# Mutating an antibody Fv against a DUF3006 domain-containing protein

Target, a DUF3006 domain-containing protein from Bacillota: MKAVIDRWEGEYAVLDIQGKIANIKKDQIPPDAREGDVLVKKHGQWMVDRKSSEKIKQETDHLADELWED

Starting Fv, with heavy (HC) and light (LC) chains each numbered sequentially: VH: EVQLVESGGGVVQPGRSLRLSCAASGFTFPNANMHWVRQAPGKGLEWVAVISYNGSEKYYADSVKGRFTISRDNSKSTLYLQMNNLRAEDTAVYYCARDRKSRSGSGRFVIQPIGYWGQGTLVTVSS VL: QSVLTQPPSVSAAPGQKVTISCSGSSSNIGFLQVSWYQQLPGTAPKLLIYDDDDRPSGIPDRFSGSKSGTSATLGITGLQTGDEADYYCGTWDLSLEADVFGGGTKLTVL

Folding the sequences together gives this model.
């Protein structure tokens, strides 16, 4: 299962998990995680999934280029 | 003060239908996700259903899918549970419950702990 | 069978400490945060602990929560006779798309 960091709110990370919102305490989130990162939880620990996070960034940049037509 | 008052419980025969209501007060009803949770006599809690604050998302326990429908009328601050094709194992006290936090915003479902409970209404399904 | 597993009962003397365990899986406790509910005899449940270890206003700090892996624990210190109740853990299950509860633990204060 994967989650996307939607934003930070106070002491919580707001996670998007398959279209549902979960508020997870910040101290459980890796300190290097940023909004838009994809997280996985393995063995009770949240980890940044760098391959999925990079893939989402690449797809977003590609969509922006396609929408820019003159 | 948050208040949740259930009504509509009673004794019905198997196969029949019953509609429960929950009158809510003391909070902005359209800002809160609402639940039904039941408890068979002498048994533990069993979650039944949740409806999002604007009614756009609904989730049900497998034991009631296809037979029960959760709904809400935000203009009347009222939560409903329509129970069709009732079975003996549906006998329980039915609690109306509210998520801990009220939020406004999109219709996306926010996973939250249950924060407030009514006192329940008894439904008995007996031949 | 409850999705979350709790011992059926625990007991201890006034002033003592007890813990109540709640065992789940990676689709619930292992992924999401746990709540605990107290149900005094003849009453509706009330929220006791949320977000693994937080207390709502009005809940004394002798009630505590913790979580490790797929298991959660409720701790109660300074036991009082008024703590005799059924205690339930609860959380969302991502696979079932449902809230799930433990089977409940009856606390007796001897």
């Amino acid at each position: 299962m994967k989650a996307v960091i939607d934003r930070w709110e106070g002491e919580y990370a707001v996670l998007d998990i398959q279209g549902k919102i979960a508020n997870i305490k910040k101290d459980q989130i890796p300190p290097d995680a940023r909004e838009g990162d994809v997280l996985v939880k393995k063995h009770g620990q949240w980890m940044v999934d760098r391959k999925s996070s990079e893939k989402i960034k690449q797809e977003t940049d590609h969509l922006a280029d396609e929408l820019w037509e003159d | 003060e948050v208040q949740l008052v259930e009504s509509g419980g009673g004794v019905v025969q198997p196969g029949r239908s019953l509609r429960l209501s929950c009158a809510a007060s003391g909070f902005t009803f359209p800002n809160a996700n609402m639940h039904w949770v039941r408890q068979a006599p002498g048994k533990g809690l069993e979650w039944v259903a949740v409806i999002s604050y604007n009614g756009s998302e609904k989730y049900y326990a497998d034991s009631v899918k296809g037979r029960f429908t959760i709904s809400r009328d935000n203009s009347k601050s009222t939560l409903y549970l329509q129970m069709n094709n009732l079975r003996a194992e549906d006998t329980a006290v039915y609690y109306c419950a509210r998520d801990r936090k009220s939020r406004s915003g999109s219709g996306r479902f926010v996973i939250q702990p249950i924060g407030y409970w009514g006192q329940g209404t008894l439904v008995t399904v007996s031949s | 069978q409850s999705v979350l597993t709790q011992p059926p009962s625990v007991s201890a003397a006034p002033g003592q400490k007890v813990t109540i365990s709640c065992s789940g899986s990676s689709s619930n406790i292992g992924f999401l945060q746990v709540s605990w509910y107290q149900q005094l005899p003849g009453t509706a449940p009330k929220l006791l602990i949320y977000d693994d270890d937080d207390r709502p206003s009005g809940i004394p700090d002798r009630f505590s929560g913790s979580k490790s892996g797929t298991s959660a624990t409720l701790g109660i210190t300074g036991l009082q006779t008024g703590d005799e109740a059924d205690y339930y853990c609860g959380t969302w299950d991502l696979s079932l798309e449902a809230d799930v509860f433990g089977g409940g633990t009856k606390l007796t204060v001897l």

All structures and binding changes here are computed predictions, not measurements.

## Trial 1: HC V110R, LC Y50W, LC D51T

HC V110, in CDR-H3, packs against target I21. LC D51, in CDR-L2, hydrogen-bonds to target Y12 and K25, while framework LC Y50 has no stable contact.

The variant is predicted to perform far worse than the parent sequence and cannot be placed reliably. A charge beside I21 and the loss of D51's carboxylate are plausible causes.

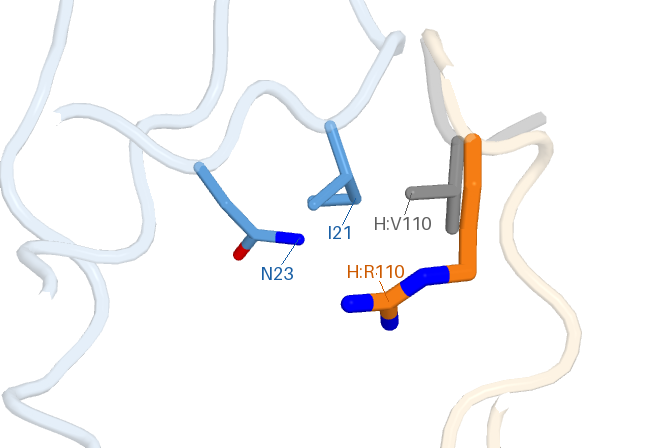
HC V110R near target I21 and N23, overlaid on the parent pose, with the old side chain gray, the new orange and the target blue. These views use one predicted model apiece and draw its polar contacts as dashes; the text counts only contacts that most of the models share.

## Trial 2: HC R108V, LC Y50R, LC D51T

HC R108, in CDR-H3, forms a salt bridge with target D16 and touches G19 and I21. The LC pair, Y50 and D51, lies on the Y12 side.

The model suggests that these mutations severely hinder recognition, leaving the pose uncertain. Valine cannot pair with D16, though the LC mutations may share the blame.

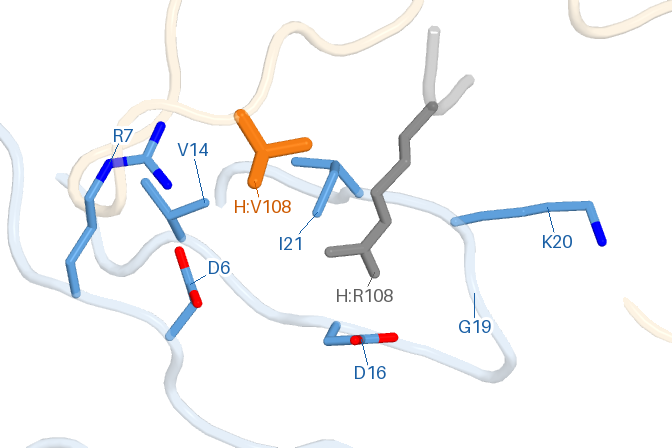
HC R108V near target D16, G19 and I21, overlaid on the parent pose.

## Trial 3: HC F109Y, LC L32Y, LC L94V

HC F109 packs against target K20 and bonds backbone to backbone with I21. LC L32 grazes target I17, A22 and I24; LC L94, in CDR-L3, covers M1 and I17.

Once these mutations are made, the predicted interaction is badly undermined. No dependable pose emerges, but tyrosine may crowd position 32, and valine may fall short of the hydrophobic patch.

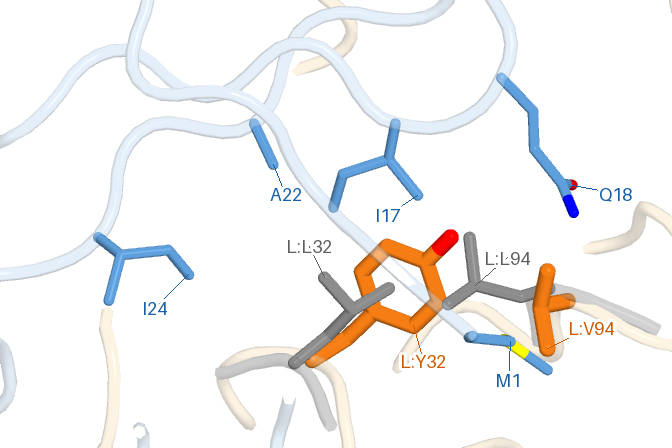
LC L32Y and L94V near target M1, I17, A22 and I24, overlaid on the parent pose.

## Trial 4: HC F109I, LC G30K, LC L94M

HC F109 rests on target K20 and LC L94 on M1 and I17. The backbone of LC G30, in CDR-L1, hydrogen-bonds to target K41.

These mutations are expected to make the binder far less potent, and its placement is unresolved. The new lysine may repel K41, while isoleucine lacks F109's flat packing surface.

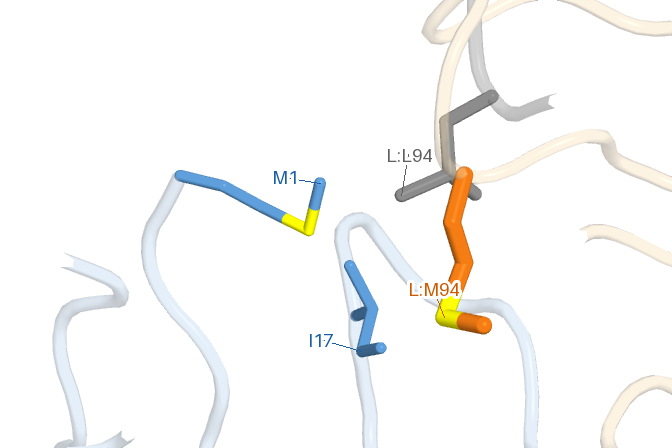
LC L94M beside target M1 and I17.

## Trial 5: HC S106D, HC V110W, LC S95I

HC S106 has no lasting contact, HC V110 touches target I21, and LC S95 brushes target M1.

This variant is predicted to outperform the parent sequence and replaces it. HC W110 reaches target V14 as well as I21, HC D106 grazes R7 and I21, and LC I95 still brushes M1. HC R108 gains a salt bridge with target D6, despite nearing the like-charged R7. Broader packing or the added charge pair could explain the gain.

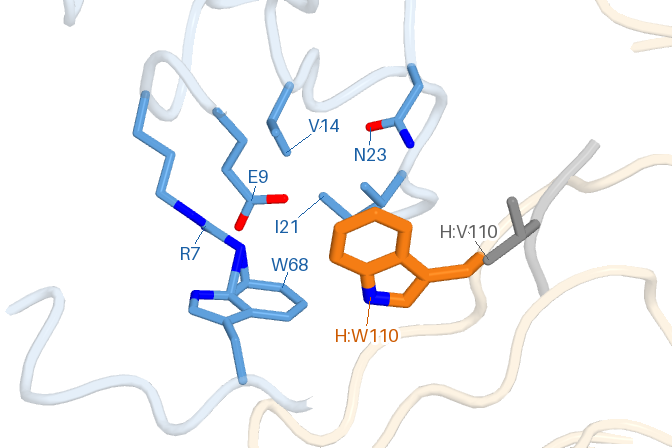
HC V110W near target V14 and I21.

## Trial 6: HC S102I, HC W110V, LC P56E

HC W110 spans target V14 and I21. HC S102 and LC P56 make no consistent contact.

The model suggests that recognition is essentially unaffected, so the parent sequence stays. HC V110 keeps only I21, and the other new residues engage nothing. Reaching V14 appears dispensable.

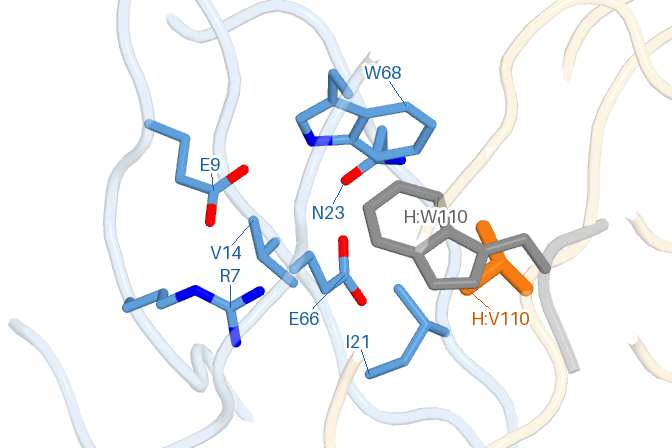
HC W110V near target V14 and I21.

## Trial 7: HC S104K, HC R108N, LC Y50M

HC R108 pairs with target D6 and D16. HC S104 has no stable partner, and LC Y50 skims target Y12.

With these mutations, the modelled interaction weakens. HC N108 still packs against target I21 but loses the salt bridges, the likeliest cost. HC K104 and LC M50 find no partner, and a new hydrogen bond from HC Y59 to target K20 does not compensate.

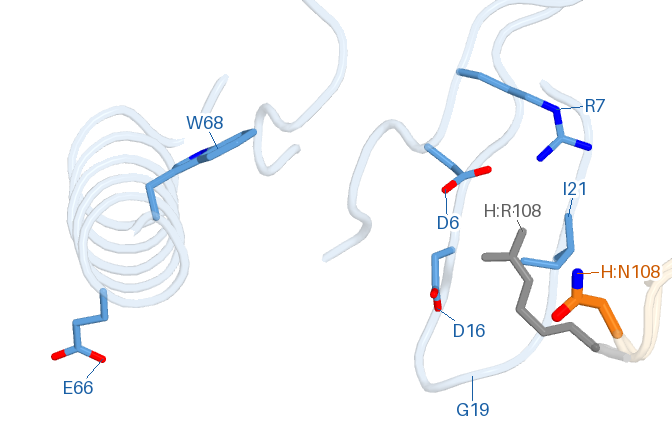
HC R108N near target D6, D16 and I21.

## Trial 8: HC W110V, HC Q112E, LC P56E

HC W110 covers target V14 and I21, while HC Q112 and LC P56 lack persistent contacts.

The mutations are expected to make the binder more potent, and this variant becomes the parent sequence. HC E112 hydrogen-bonds to target N23, HC V110 retains I21, and LC E56 stays free. HC R103 loses a salt bridge to target E9, and LC Q33 its bond to N23. Since trial 6 shared W110V and P56E without improving, Q112E probably helps, its carboxylate accepting a hydrogen bond from N23.

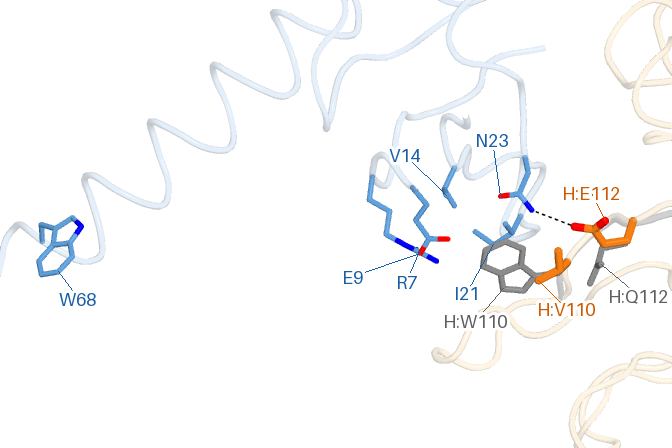
HC W110V and Q112E near target V14, I21 and N23.

## Trial 9: HC F109E, LC F31D, LC D54E

LC F31, in CDR-L1, nestles among target M1, I17, K41 and W46. HC F109 packs against target K20, and LC D54 pairs with target K25.

Predicted performance falls far below the parent sequence, without a trustworthy pose. Even near lysines, acids are probably poor substitutes for aromatic rings that pack against nonpolar atoms.

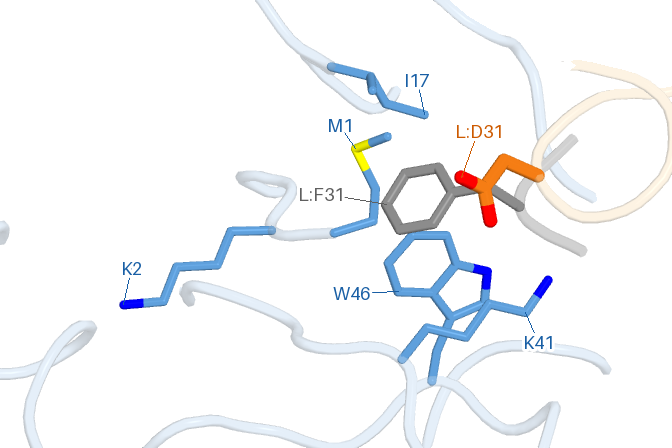
LC F31D among target M1, I17, K41 and W46.

## Trial 10: HC R108F, LC F31R, LC Q33E

HC R108 bridges target D6 and D16, LC F31 occupies the patch around target W46, and LC Q33 touches target I24.

The model suggests greatly impaired recognition and settles on no pose. The mutations likely mismatch both sites, putting a nonpolar ring beside acids and a positive charge beside target K41.

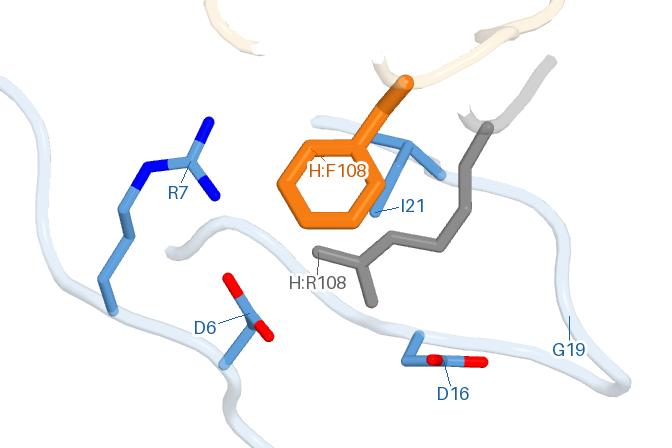
HC R108F near target D6, R7 and D16, overlaid on the parent pose.

## Trial 11: HC Y53S, HC N54D, HC K101F

HC Y53 and N54 sit in CDR-H2, and HC K101 in CDR-H3. None holds a steady contact with the target.

Once they are mutated, the predicted interaction strengthens, and all three mutations enter the parent sequence. The new residues also stay clear of the target, so contacts do not explain the gain. An effect on loop shape is possible.

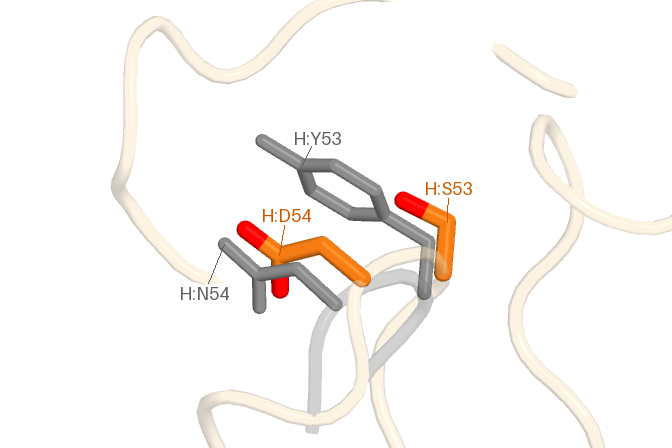
HC Y53S and N54D, with no target residue close enough to draw.

## Trial 12: HC S104K, HC D106G, LC F31L

In the current parent sequence, HC S104's backbone hydrogen-bonds to target R7, and HC D106 forms a salt bridge with it. LC F31 touches target M1, K2, I17, K41 and W46.

The variant is expected to bind far less potently. HC K104 and G106 release R7, and LC L31 keeps only M1 and W46. Losing the charge pair and shrinking the packing surface probably both matter.

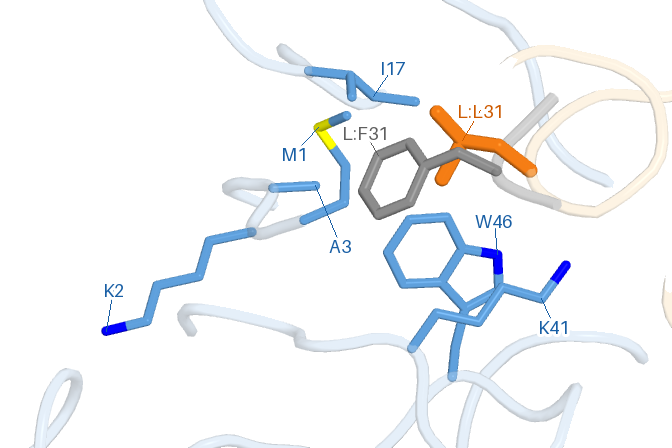
LC F31L among target M1, I17, K41 and W46.

## Trial 13: HC V110G, HC I111M, LC L94F

HC V110 packs against target I21, while HC I111 bonds to its backbone and leans on K20. LC L94 covers target M1 and I17.

The variant performs far worse than the parent sequence in the prediction. The pose shifts, HC G110 and M111 disengage, and LC F94 merely grazes target M1. Valine and isoleucine favor extended backbones, so replacing them may loosen CDR-H3's pairing with the target strand.

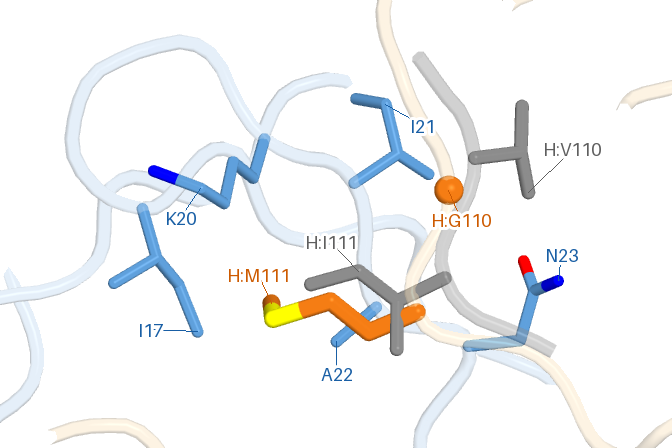
HC I111M and V110G near target K20 and I21.

## Trial 14: HC R108G, HC E112L, LC L94Y

HC R108 holds target D6 and D16, HC E112 bonds to target N23, and LC L94 rests on target M1 and I17.

The model suggests that recognition suffers greatly. In a shifted pose, HC G108 only skims target R7, HC L112 packs against Y12, and LC Y94 touches I17 and K20. New packing apparently cannot replace the lost polar anchors.

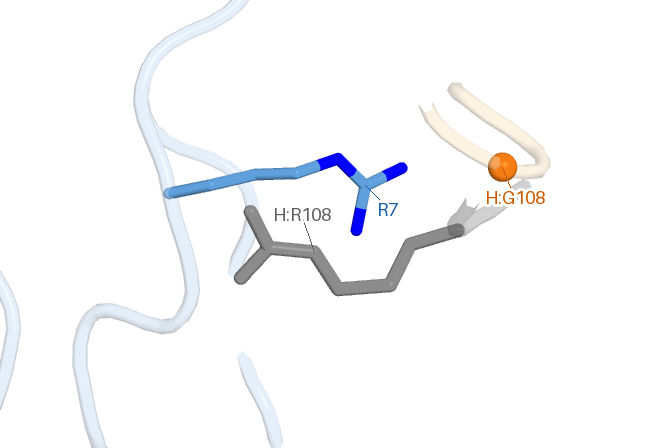
HC R108G near target R7, with the parent overlaid on the new pose.

## Trial 15: HC R103Y, HC S104L, LC D53S

HC R103 packs against target N23, HC S104's backbone bonds to target R7, and LC D53 pairs with target K25.

With these mutations, the computed interaction is much weaker. The binder moves, HC Y103 and L104 lose contact, and LC S53 only brushes target K51. LC D51 also releases target Y12. Loosening both CDR-H3 and CDR-L2 likely unseats the Fv.

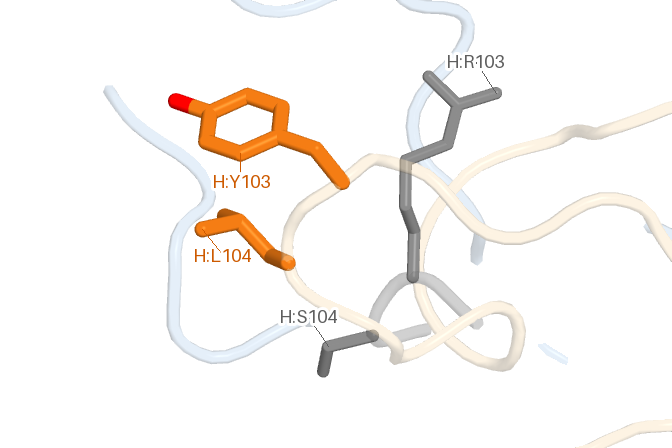
HC R103Y and S104L, with the parent overlaid on the new pose and no target residue close enough to draw.

## The final design

The best design comes from trial 11 and carries HC Y53S, N54D, K101F, S106D and Q112E, plus LC P56E and S95I. It is predicted to bind far better than the starting Fv, with a confidently modelled interface.

Final sequence: VH: EVQLVESGGGVVQPGRSLRLSCAASGFTFPNANMHWVRQAPGKGLEWVAVISSDGSEKYYADSVKGRFTISRDNSKSTLYLQMNNLRAEDTAVYYCARDRFSRSGDGRFVIEPIGYWGQGTLVTVSS VL: QSVLTQPPSVSAAPGQKVTISCSGSSSNIGFLQVSWYQQLPGTAPKLLIYDDDDRESGIPDRFSGSKSGTSATLGITGLQTGDEADYYCGTWDLILEADVFGGGTKLTVL

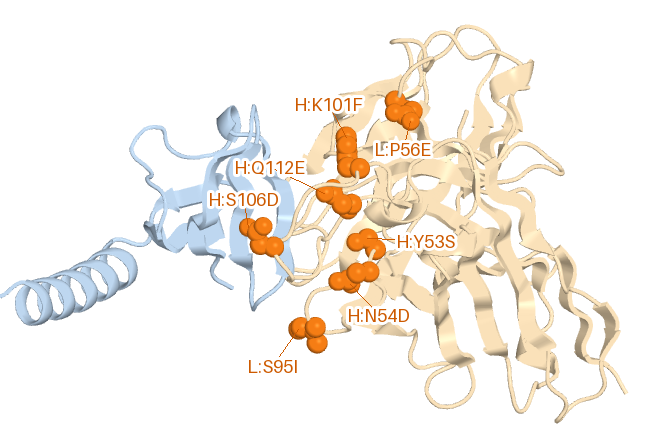
The final complex, with the target pale blue, the binder pale orange and the mutated side chains as orange spheres.

## What this target wants from a binder

The predictions favor a CDR-H3 that pairs with the target strand at K20 and I21, using hydrophobic HC F109 and I111, with valine or tryptophan at HC 110. Around it, they favor complementary polar groups: HC R108 for target D6 and D16, HC D106 for R7, and HC E112 for N23.

On the LC, they favor aromatic F31 and aliphatic L94 over the target's M1 and I17 patch, D51 for target Y12, and acidic D53 and D54 for target K25. LC W92 and E97 meet target K20 throughout the start and final designs, though neither is tested.

The predictions disfavor removing HC R108's charge, putting charges at hydrophobic packing sites, and replacing CDR-H3 contact residues with glycine. Because mutations come in groups, each position's individual role remains an inference.